# A nanobody against the strand surface of initiation factor 1A

The strands of translation initiation factor 1A from Asgard archaea posed a mixed chemical problem. Isoleucine and valine side chains lay among arginines and glutamates, so a binder had to cover nonpolar surface while accommodating charged and hydrogen-bonding groups close by. Nothing here was measured, and all structures and binding effects were computational predictions.

Target sequence: MSPRRKDSSETETFRVRTPRRQDGEIFGIIIQMLGHDRVRVRCEDEEIRVGRIPGRMKKRVWMRVGDTVLVVPWAFQSDEKCDVVWRYRNNEIEWLKSRGILKMF

Starting nanobody: QVQLQESGGGLVQAGGSLRLSCVASGRSIKDDVLVWFRQAPGKERKFVAAITGTLTFYAESVKGRFTISRDNAKNTVHLQMNSLKPEDTAVYYCHSLPNGDDGHYWGKGTQVTVSS

Backbone model:
Amino acid sequence: MSPRRKDSSETETFRVRTPRRQDGEIFGIIIQMLGHDRVRVRCEDEEIRVGRIPGRMKKRVWMRVGDTVLVVPWAFQSDEKCDVVWRYRNNEIEWLKSRGILKMF
Amino acid sequence: QVQLQESGGGLVQAGGSLRLSCVASGRSIKDDVLVWFRQAPGKERKFVAAITGTLTFYAESVKGRFTISRDNAKNTVHLQMNSLKPEDTAVYYCHSLPNGDDGHYWGKGTQVTVSS
């Protein structure tokens, strides 16, 4: 859910995306780059999945081993495959940890 | 194709230490993600620790007590387990995730038993 403001500015709207649990979103950490727009992700439910990076993110978001991401397991092979839907910056990770939303895993 | 052989398990008193080793044969594992899992009787297999390059990752339950490392010259991954608790009792499995494909390989496991 994106915050809405009539008179927004970047200094007033530091907001951190949280997982939409009803949509199957979960946290993960990239542990391996696999090429062909794929990464290996250790997910907070203790599964290790191959994650697909969608084209819109590939062009706009640099990902590397160690990055915290948000993923959605696939409906089929849900313990093996996921889509990457978000990559967090360091200040966002700190915010999530301070609020108890992201546990170290 | 790789074969993984764990060793170093055994019976130890609570508060003690063990060092697990996993030796790989058939190919080099220097570019793999290497993982330790454990499985207690009647329970699901659970993540313990992983190493990718020089980065390491730990389950919360073992953080600060266990250390994963690798020795690429010996094609080996280790798990140093300190301050062991009865809850750590399980079969420990070495797991290799090769670079560049979806394959994965498992060792046969080594039993760790921590008595109180």
């Amino acid at each position: 859910m994106s915050p809405r403001r009539k008179d927004s500015s970047e200094t007033e709207t530091f907001r951190v995306r949280t997982p939409r649990r009803q949509d199957g979103e979960i946290f993960g950490i990239i542990i391996q780059m696999l090429g062909h727009d794929r990464v290996r992700v250790r997910c907070e439910d203790e599964e290790i999945r191959v994650g697909r990076i969608p084209g819109r993110m590939k062009k706009r978001v640099w990902m590397r081993v160690g990055d915290t991401v948000l993923v959605v397991p696939w409906a089929f092979q849900s313990d093996e495959k996921c889509d990457v839907v978000w990559r967090y910056r360091n200040n966002e990770i700190e915010w999530l940890k301070s609020r108890g939303i992201l546990k170290m895993f | 194709q790789v074969q993984l052989q764990e060793s170093g398990g055994g019976l130890v008193q609570a508060g003690g230490s063990l060092r697990l080793s996993c030796v790989a044969s058939g190919r080099s594992i220097k570019d793999d993600v290497l993982v330790w899992f454990r499985q207690a009787p009647g329970k699901e297999r659970k993540f313990v620790a992983a190493i990718t390059g020089t980065l390491t990752f730990y389950a919360e339950s073992v953080k600060g007590r266990f250390t994963i490392s690798r020795d690429n010259a010996k094609n080996t991954v280790h798990l140093q387990m300190n301050s062991l608790k009865p809850e750590d009792t399980a079969v420990y499995y070495c797991h290799s995730l090769p670079n560049g494909d979806d394959g994965h390989y498992w060792g046969k496991g080594t039993q760790v038993t921590v008595s109180s």

Residues are numbered sequentially along each chain, not by an antibody scheme. At the start, the binder's CDR2 lay against target Ile29, Ile31 and Val65, its CDR3 met Gln32 and Arg40, and its framework touched Arg42. Each trial made replacements in the template, meaning the best design up to that point.

## The CDR2 and CDR3 loops

In silico, the T52F variant's affinity declined sharply relative to the template. Thr52 in CDR2 had rested on target Ile31 and hydrogen-bonded to its backbone. Phenylalanine has no side-chain group to make that bond and is much larger, which may explain why the variant could not be placed reliably.

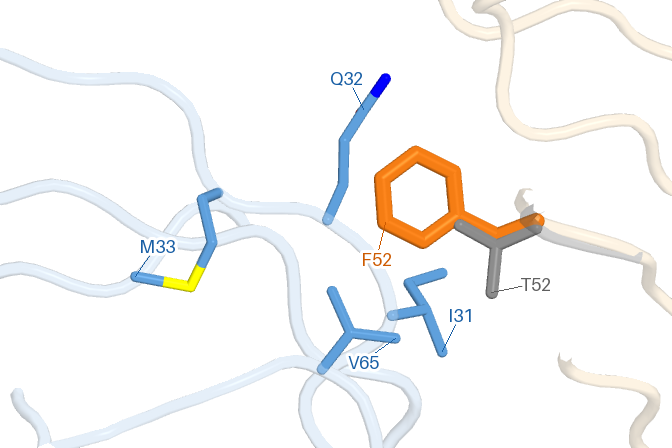
T52F overlaid on the earlier pose, with the old side chain gray, the new one orange, and target Ile31, Gln32, Met33 and Val65 blue. The close-ups each come from a single predicted structure, whose polar contacts are dashed; a bond that most other predictions lack is treated as absent in the text.

One would expect the D101Y variant to bind more weakly than the template. Asp101 in CDR3 had no steady target contact, and the tyrosine variant's position was uncertain, so the contacts offered no explanation.

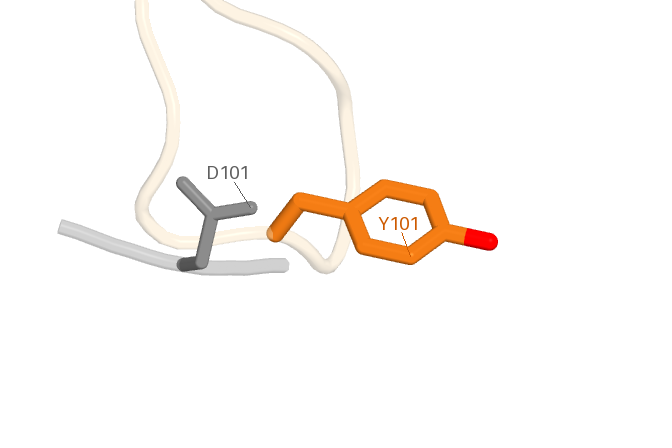
D101Y, with no target residue near enough to be drawn.

Against the template, N99Q/H104K was predicted to give a better binder, and both CDR3 replacements were carried forward. Asn99 had only grazed target Gln32 and Met33, whereas the longer Gln99 hydrogen-bonded to the Met33 backbone. Neither histidine nor lysine at binder position 104 made steady contact. The new bond may have helped, but neither replacement was tested alone.

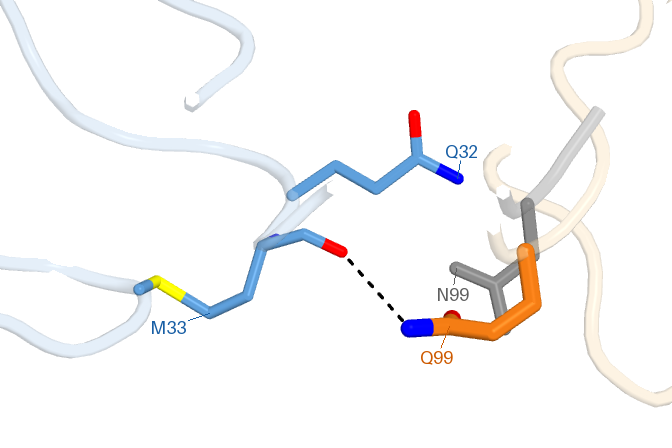
N99Q beside target Gln32 and Met33.

## Around target Gln32 and Ile31

If L97Q were made, binding would probably be severely compromised. Leu97 in CDR3 had made a backbone hydrogen bond to target Gln32 and laid its side chain against Arg40. The glutamine variant had no dependable pose, perhaps because an amide suited the hydrocarbon stem of that arginine less well.

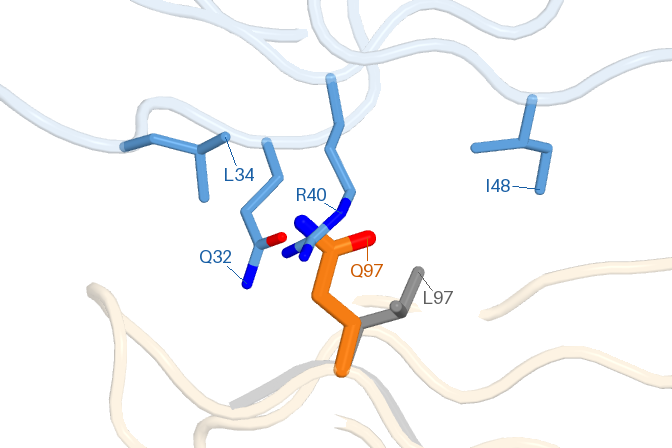
L97Q overlaid on the earlier pose, among target Gln32, Leu34, Arg40 and Ile48.

The computed affinity of the P98W variant fell below the template's. Pro98 had formed a backbone hydrogen bond to target Gln32, while Trp98 only brushed Gln32 and Arg40. Proline's ring restricts the backbone and may have held CDR3 in a shape suited to that bond.

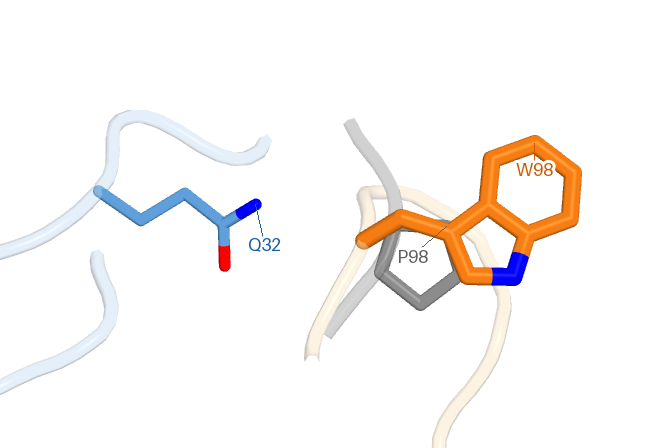
P98W next to target Gln32.

The T52I/G100K variant would be expected to bind far more weakly than the template. In this template Thr52 only lightly touched target Ile31 and Val65, as Gly100 did Leu34 and Arg40. No credible complex emerged. Loss of the hydroxyl or a positive charge near Arg40 could each have contributed.

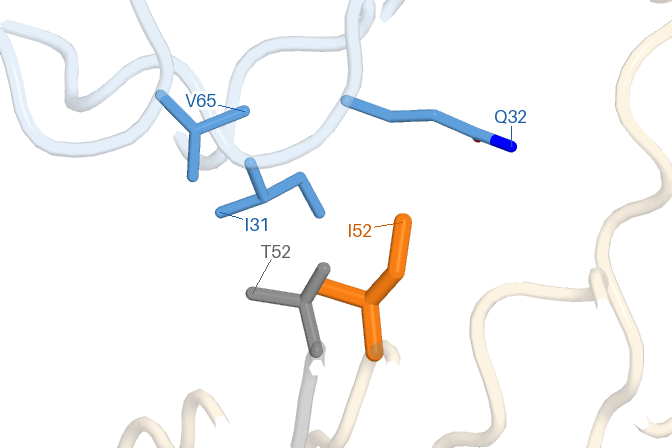
T52I with target Ile31, Gln32 and Val65.

Against the template, P98L/Q99T was predicted to leave a much poorer binder. The hydrogen bonds from binder Pro98 to target Gln32 and from Gln99 to the Met33 backbone gave way to an uncertain pose. Removing the ring and shortening its neighbour may have unsettled this stretch of CDR3.

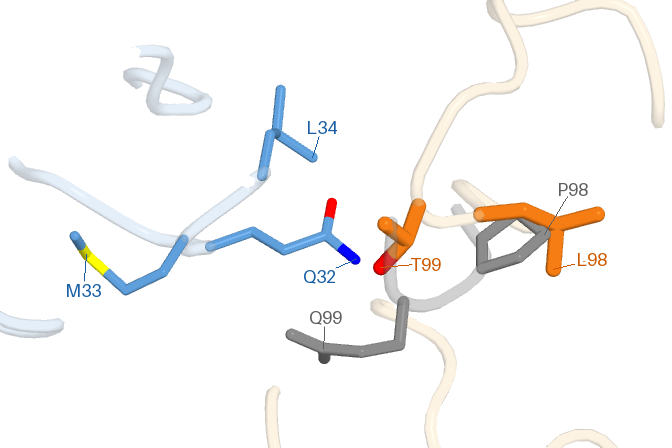
P98L/Q99T alongside target Gln32, Met33 and Leu34.

With F57Y/Y58R in CDR2, binding would probably be compromised. Phe57 had covered target Ile29 and Ile31, and Tyr58 had made a backbone hydrogen bond to Arg42. The variant could not be positioned with confidence. A hydroxyl on the nonpolar patch and a positive charge near Arg42 were both plausible causes.

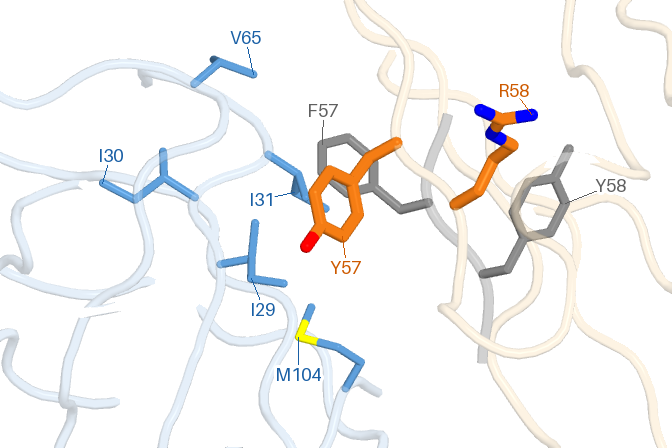
F57Y/Y58R with target Ile29, Ile30, Ile31, Val65 and Met104.

## CDR3 and target Arg40

In silico, the D101T variant's affinity improved greatly over the template's, and the replacement was carried forward. Asp101 had only skimmed target Leu34, but Thr101 made a backbone hydrogen bond to Arg40. Binder Gly103 gained one too, while binder Asp102 and Lys104 formed salt bridges with target Lys81 and Glu80, respectively. Tyrosine had also removed the charge, without benefit, so threonine's small, branched shape may have helped the loop settle against the target.

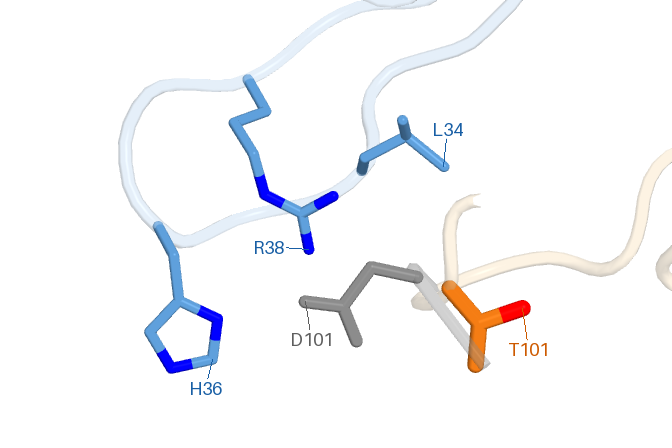
D101T near target Leu34, His36 and Arg38.

One would expect the P98W/G103I variant to bind much more weakly than the template. Of Pro98's backbone hydrogen bonds to target Gln32 and Arg40, Trp98 kept only the first. Ile103 lost glycine's bond to Arg40, and binder Phe57 lost contact with target Val65 and Gly66. Proline and glycine both have unusual backbone preferences, on which the loop may have relied.

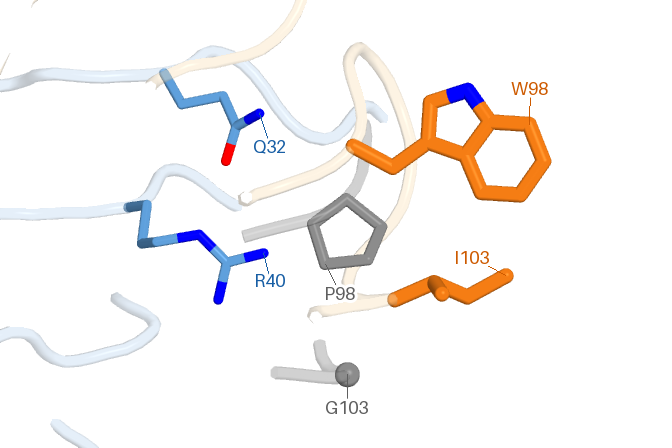
P98W/G103I with target Gln32 and Arg40.

Against the template, L97S/Q99H was predicted to give a far poorer binder, with no reliable pose. Leu97 had bonded to target Gln32 and lain against Arg40 and Ile48, whereas Gln99 by now only grazed Gln32, Met33 and Leu34. Small, polar serine probably could not fill leucine's place, although histidine may have shared the cost.

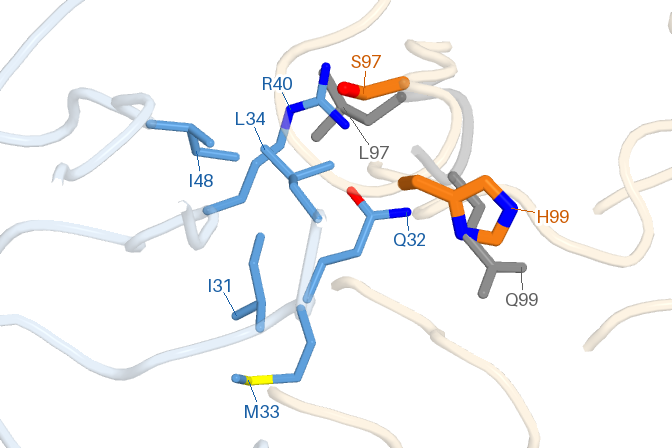
L97S/Q99H overlaid on the earlier pose, with target residues including Gln32, Met33, Arg40 and Ile48.

If L97W were made, binding would probably be about the same, and the template was retained. Trp97 rested on target Gln32 and Arg40 but lacked leucine's backbone bond and Ile48 contact. As the pose shifted, binder Val35 and Phe37 left target Ile48, and binder Lys46 left Glu46. Meanwhile, binder Thr52 settled against Ile31 and Val65, and Tyr58 gained a backbone bond to Arg42. These gains and losses apparently balanced.

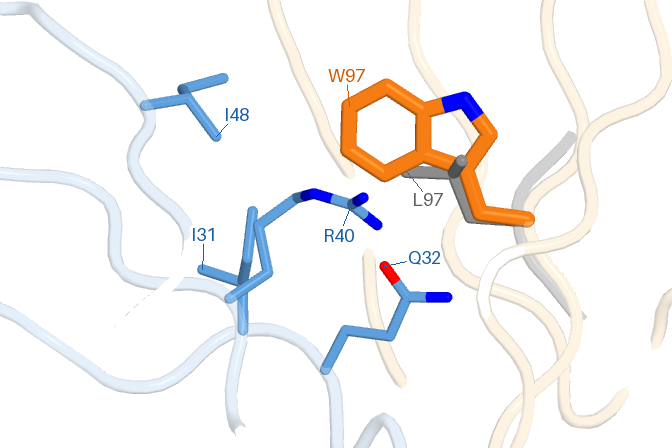
L97W with target Ile31, Gln32, Arg40 and Ile48, the old binder overlaid on the new pose.

The modelled affinity of the P98D/G103K variant declined steeply relative to the template. Both original residues had made backbone hydrogen bonds to target Arg40, and Pro98 another to Gln32. The variant's placement was uncertain. Even aspartate, a natural partner for arginine, did not rescue the pair, suggesting that loop shape mattered here.

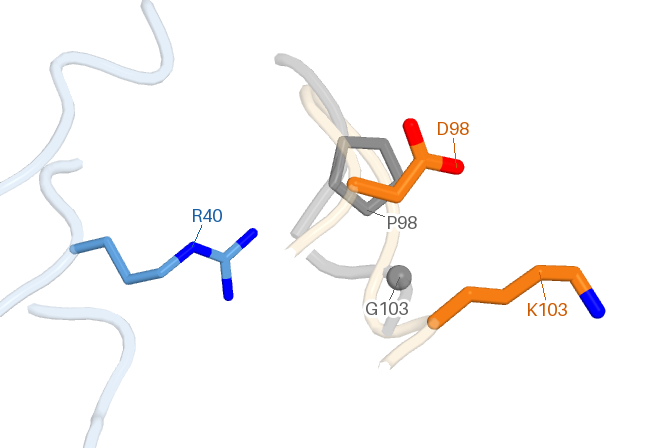
P98D/G103K beside target Arg40.

## The contacts at target Ile31 and Glu80

The T52W variant would be expected to bind far more weakly than the template. Trp52 reached target Val65 but gave up threonine's hydrogen bond to the Ile31 backbone. Binder Phe57 also lost target Gly66, and Thr101 lost its bond to Arg40, suggesting that the bulky ring disturbed both loops.

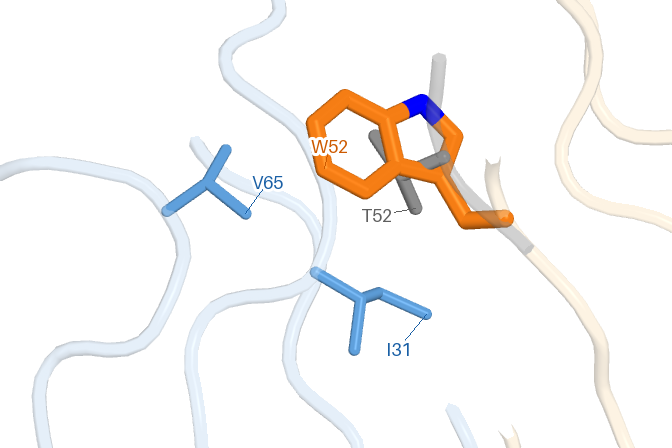
T52W with target Ile31 and Val65.

Against the template, G103F/K104H was predicted to leave a much poorer binder. Phe103 only brushed target Arg40, where glycine had made a backbone hydrogen bond, and His104 lost lysine's salt bridge with Glu80. Histidine, shorter and mostly neutral, was probably a poor partner for that carboxylate, though the two effects were not separated.

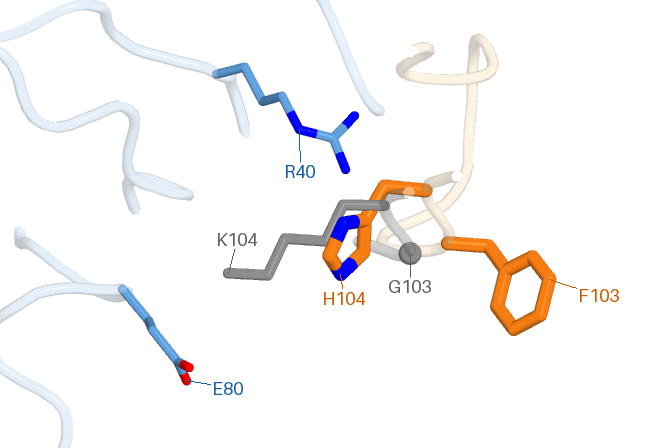
G103F/K104H with target Arg40 and Glu80.

If L97D/K104N were made, binding would probably be badly compromised. Leu97's contacts with target Gln32, Arg40 and Ile48, and Lys104's salt bridge with Glu80, gave way to an unresolved pose. Aspartate brought charge to a largely nonpolar contact and asparagine removed it from an ion pair, so either could have been costly.

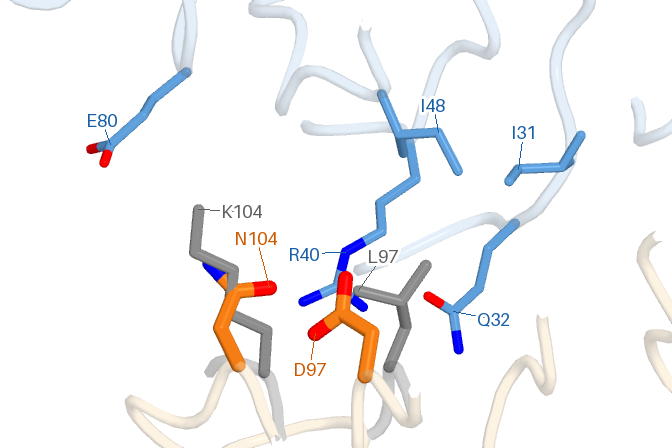
L97D/K104N overlaid on the earlier pose, with target Ile31, Gln32, Arg40, Ile48 and Glu80.

In silico, the T52N variant's affinity improved greatly over the template's, and the replacement was kept. Asn52 hydrogen-bonded to the target's Ile31 backbone just as Thr52 had, so the contacts did not explain the gain. The amide may have offered better geometry while remaining small and polar.

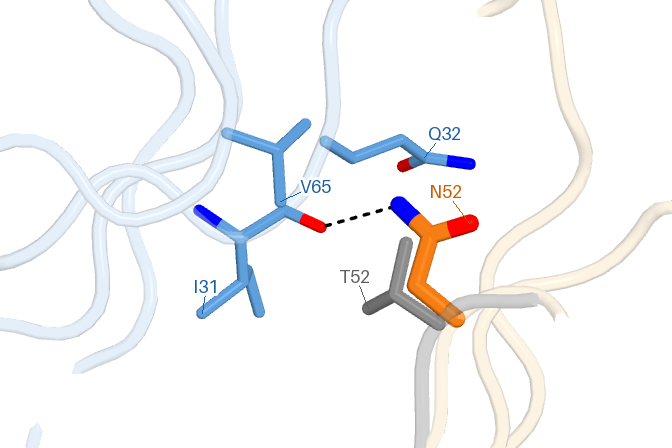
T52N with target Ile31, Gln32 and Val65.

## The interface as a whole

The best design carried T52N/N99Q/D101T/H104K. It had a confidently modelled interface and was predicted to bind far better than the starting nanobody.

Final nanobody: QVQLQESGGGLVQAGGSLRLSCVASGRSIKDDVLVWFRQAPGKERKFVAAINGTLTFYAESVKGRFTISRDNAKNTVHLQMNSLKPEDTAVYYCHSLPQGTDGKYWGKGTQVTVSS

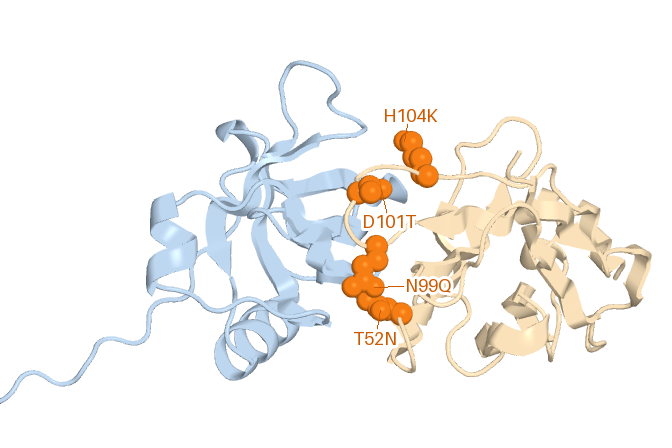
The final complex, with the target pale blue, the binder pale orange and the side chains that differ from the start as orange spheres.

In CDR2, the predictions favored a small polar residue at position 52, preferably asparagine, bonded to the target's Ile31 backbone. Beside it, binder Leu55 and Phe57 covered the nonpolar patch of Ile29, Ile31 and Val65. The framework added contacts that were never varied, including Val35, Phe37 and Phe47 against target Ile48 and a salt bridge from Arg45 to target Glu47.

In CDR3, the predictions favored leucine or tryptophan at position 97, followed by a loop offering backbone hydrogen bonds to target Gln32 and Arg40. Pro98, Thr101 and Gly103 suited that role, while Asp102 and Lys104 complemented target Lys81 and Glu80. The replacements to avoid, on these predictions, were bulky nonpolar groups at position 52, polar residues at 97, tyrosine at 101 and loss of Pro98. Replacing Gly103 or Lys104 also appeared risky, although that evidence came only from paired replacements.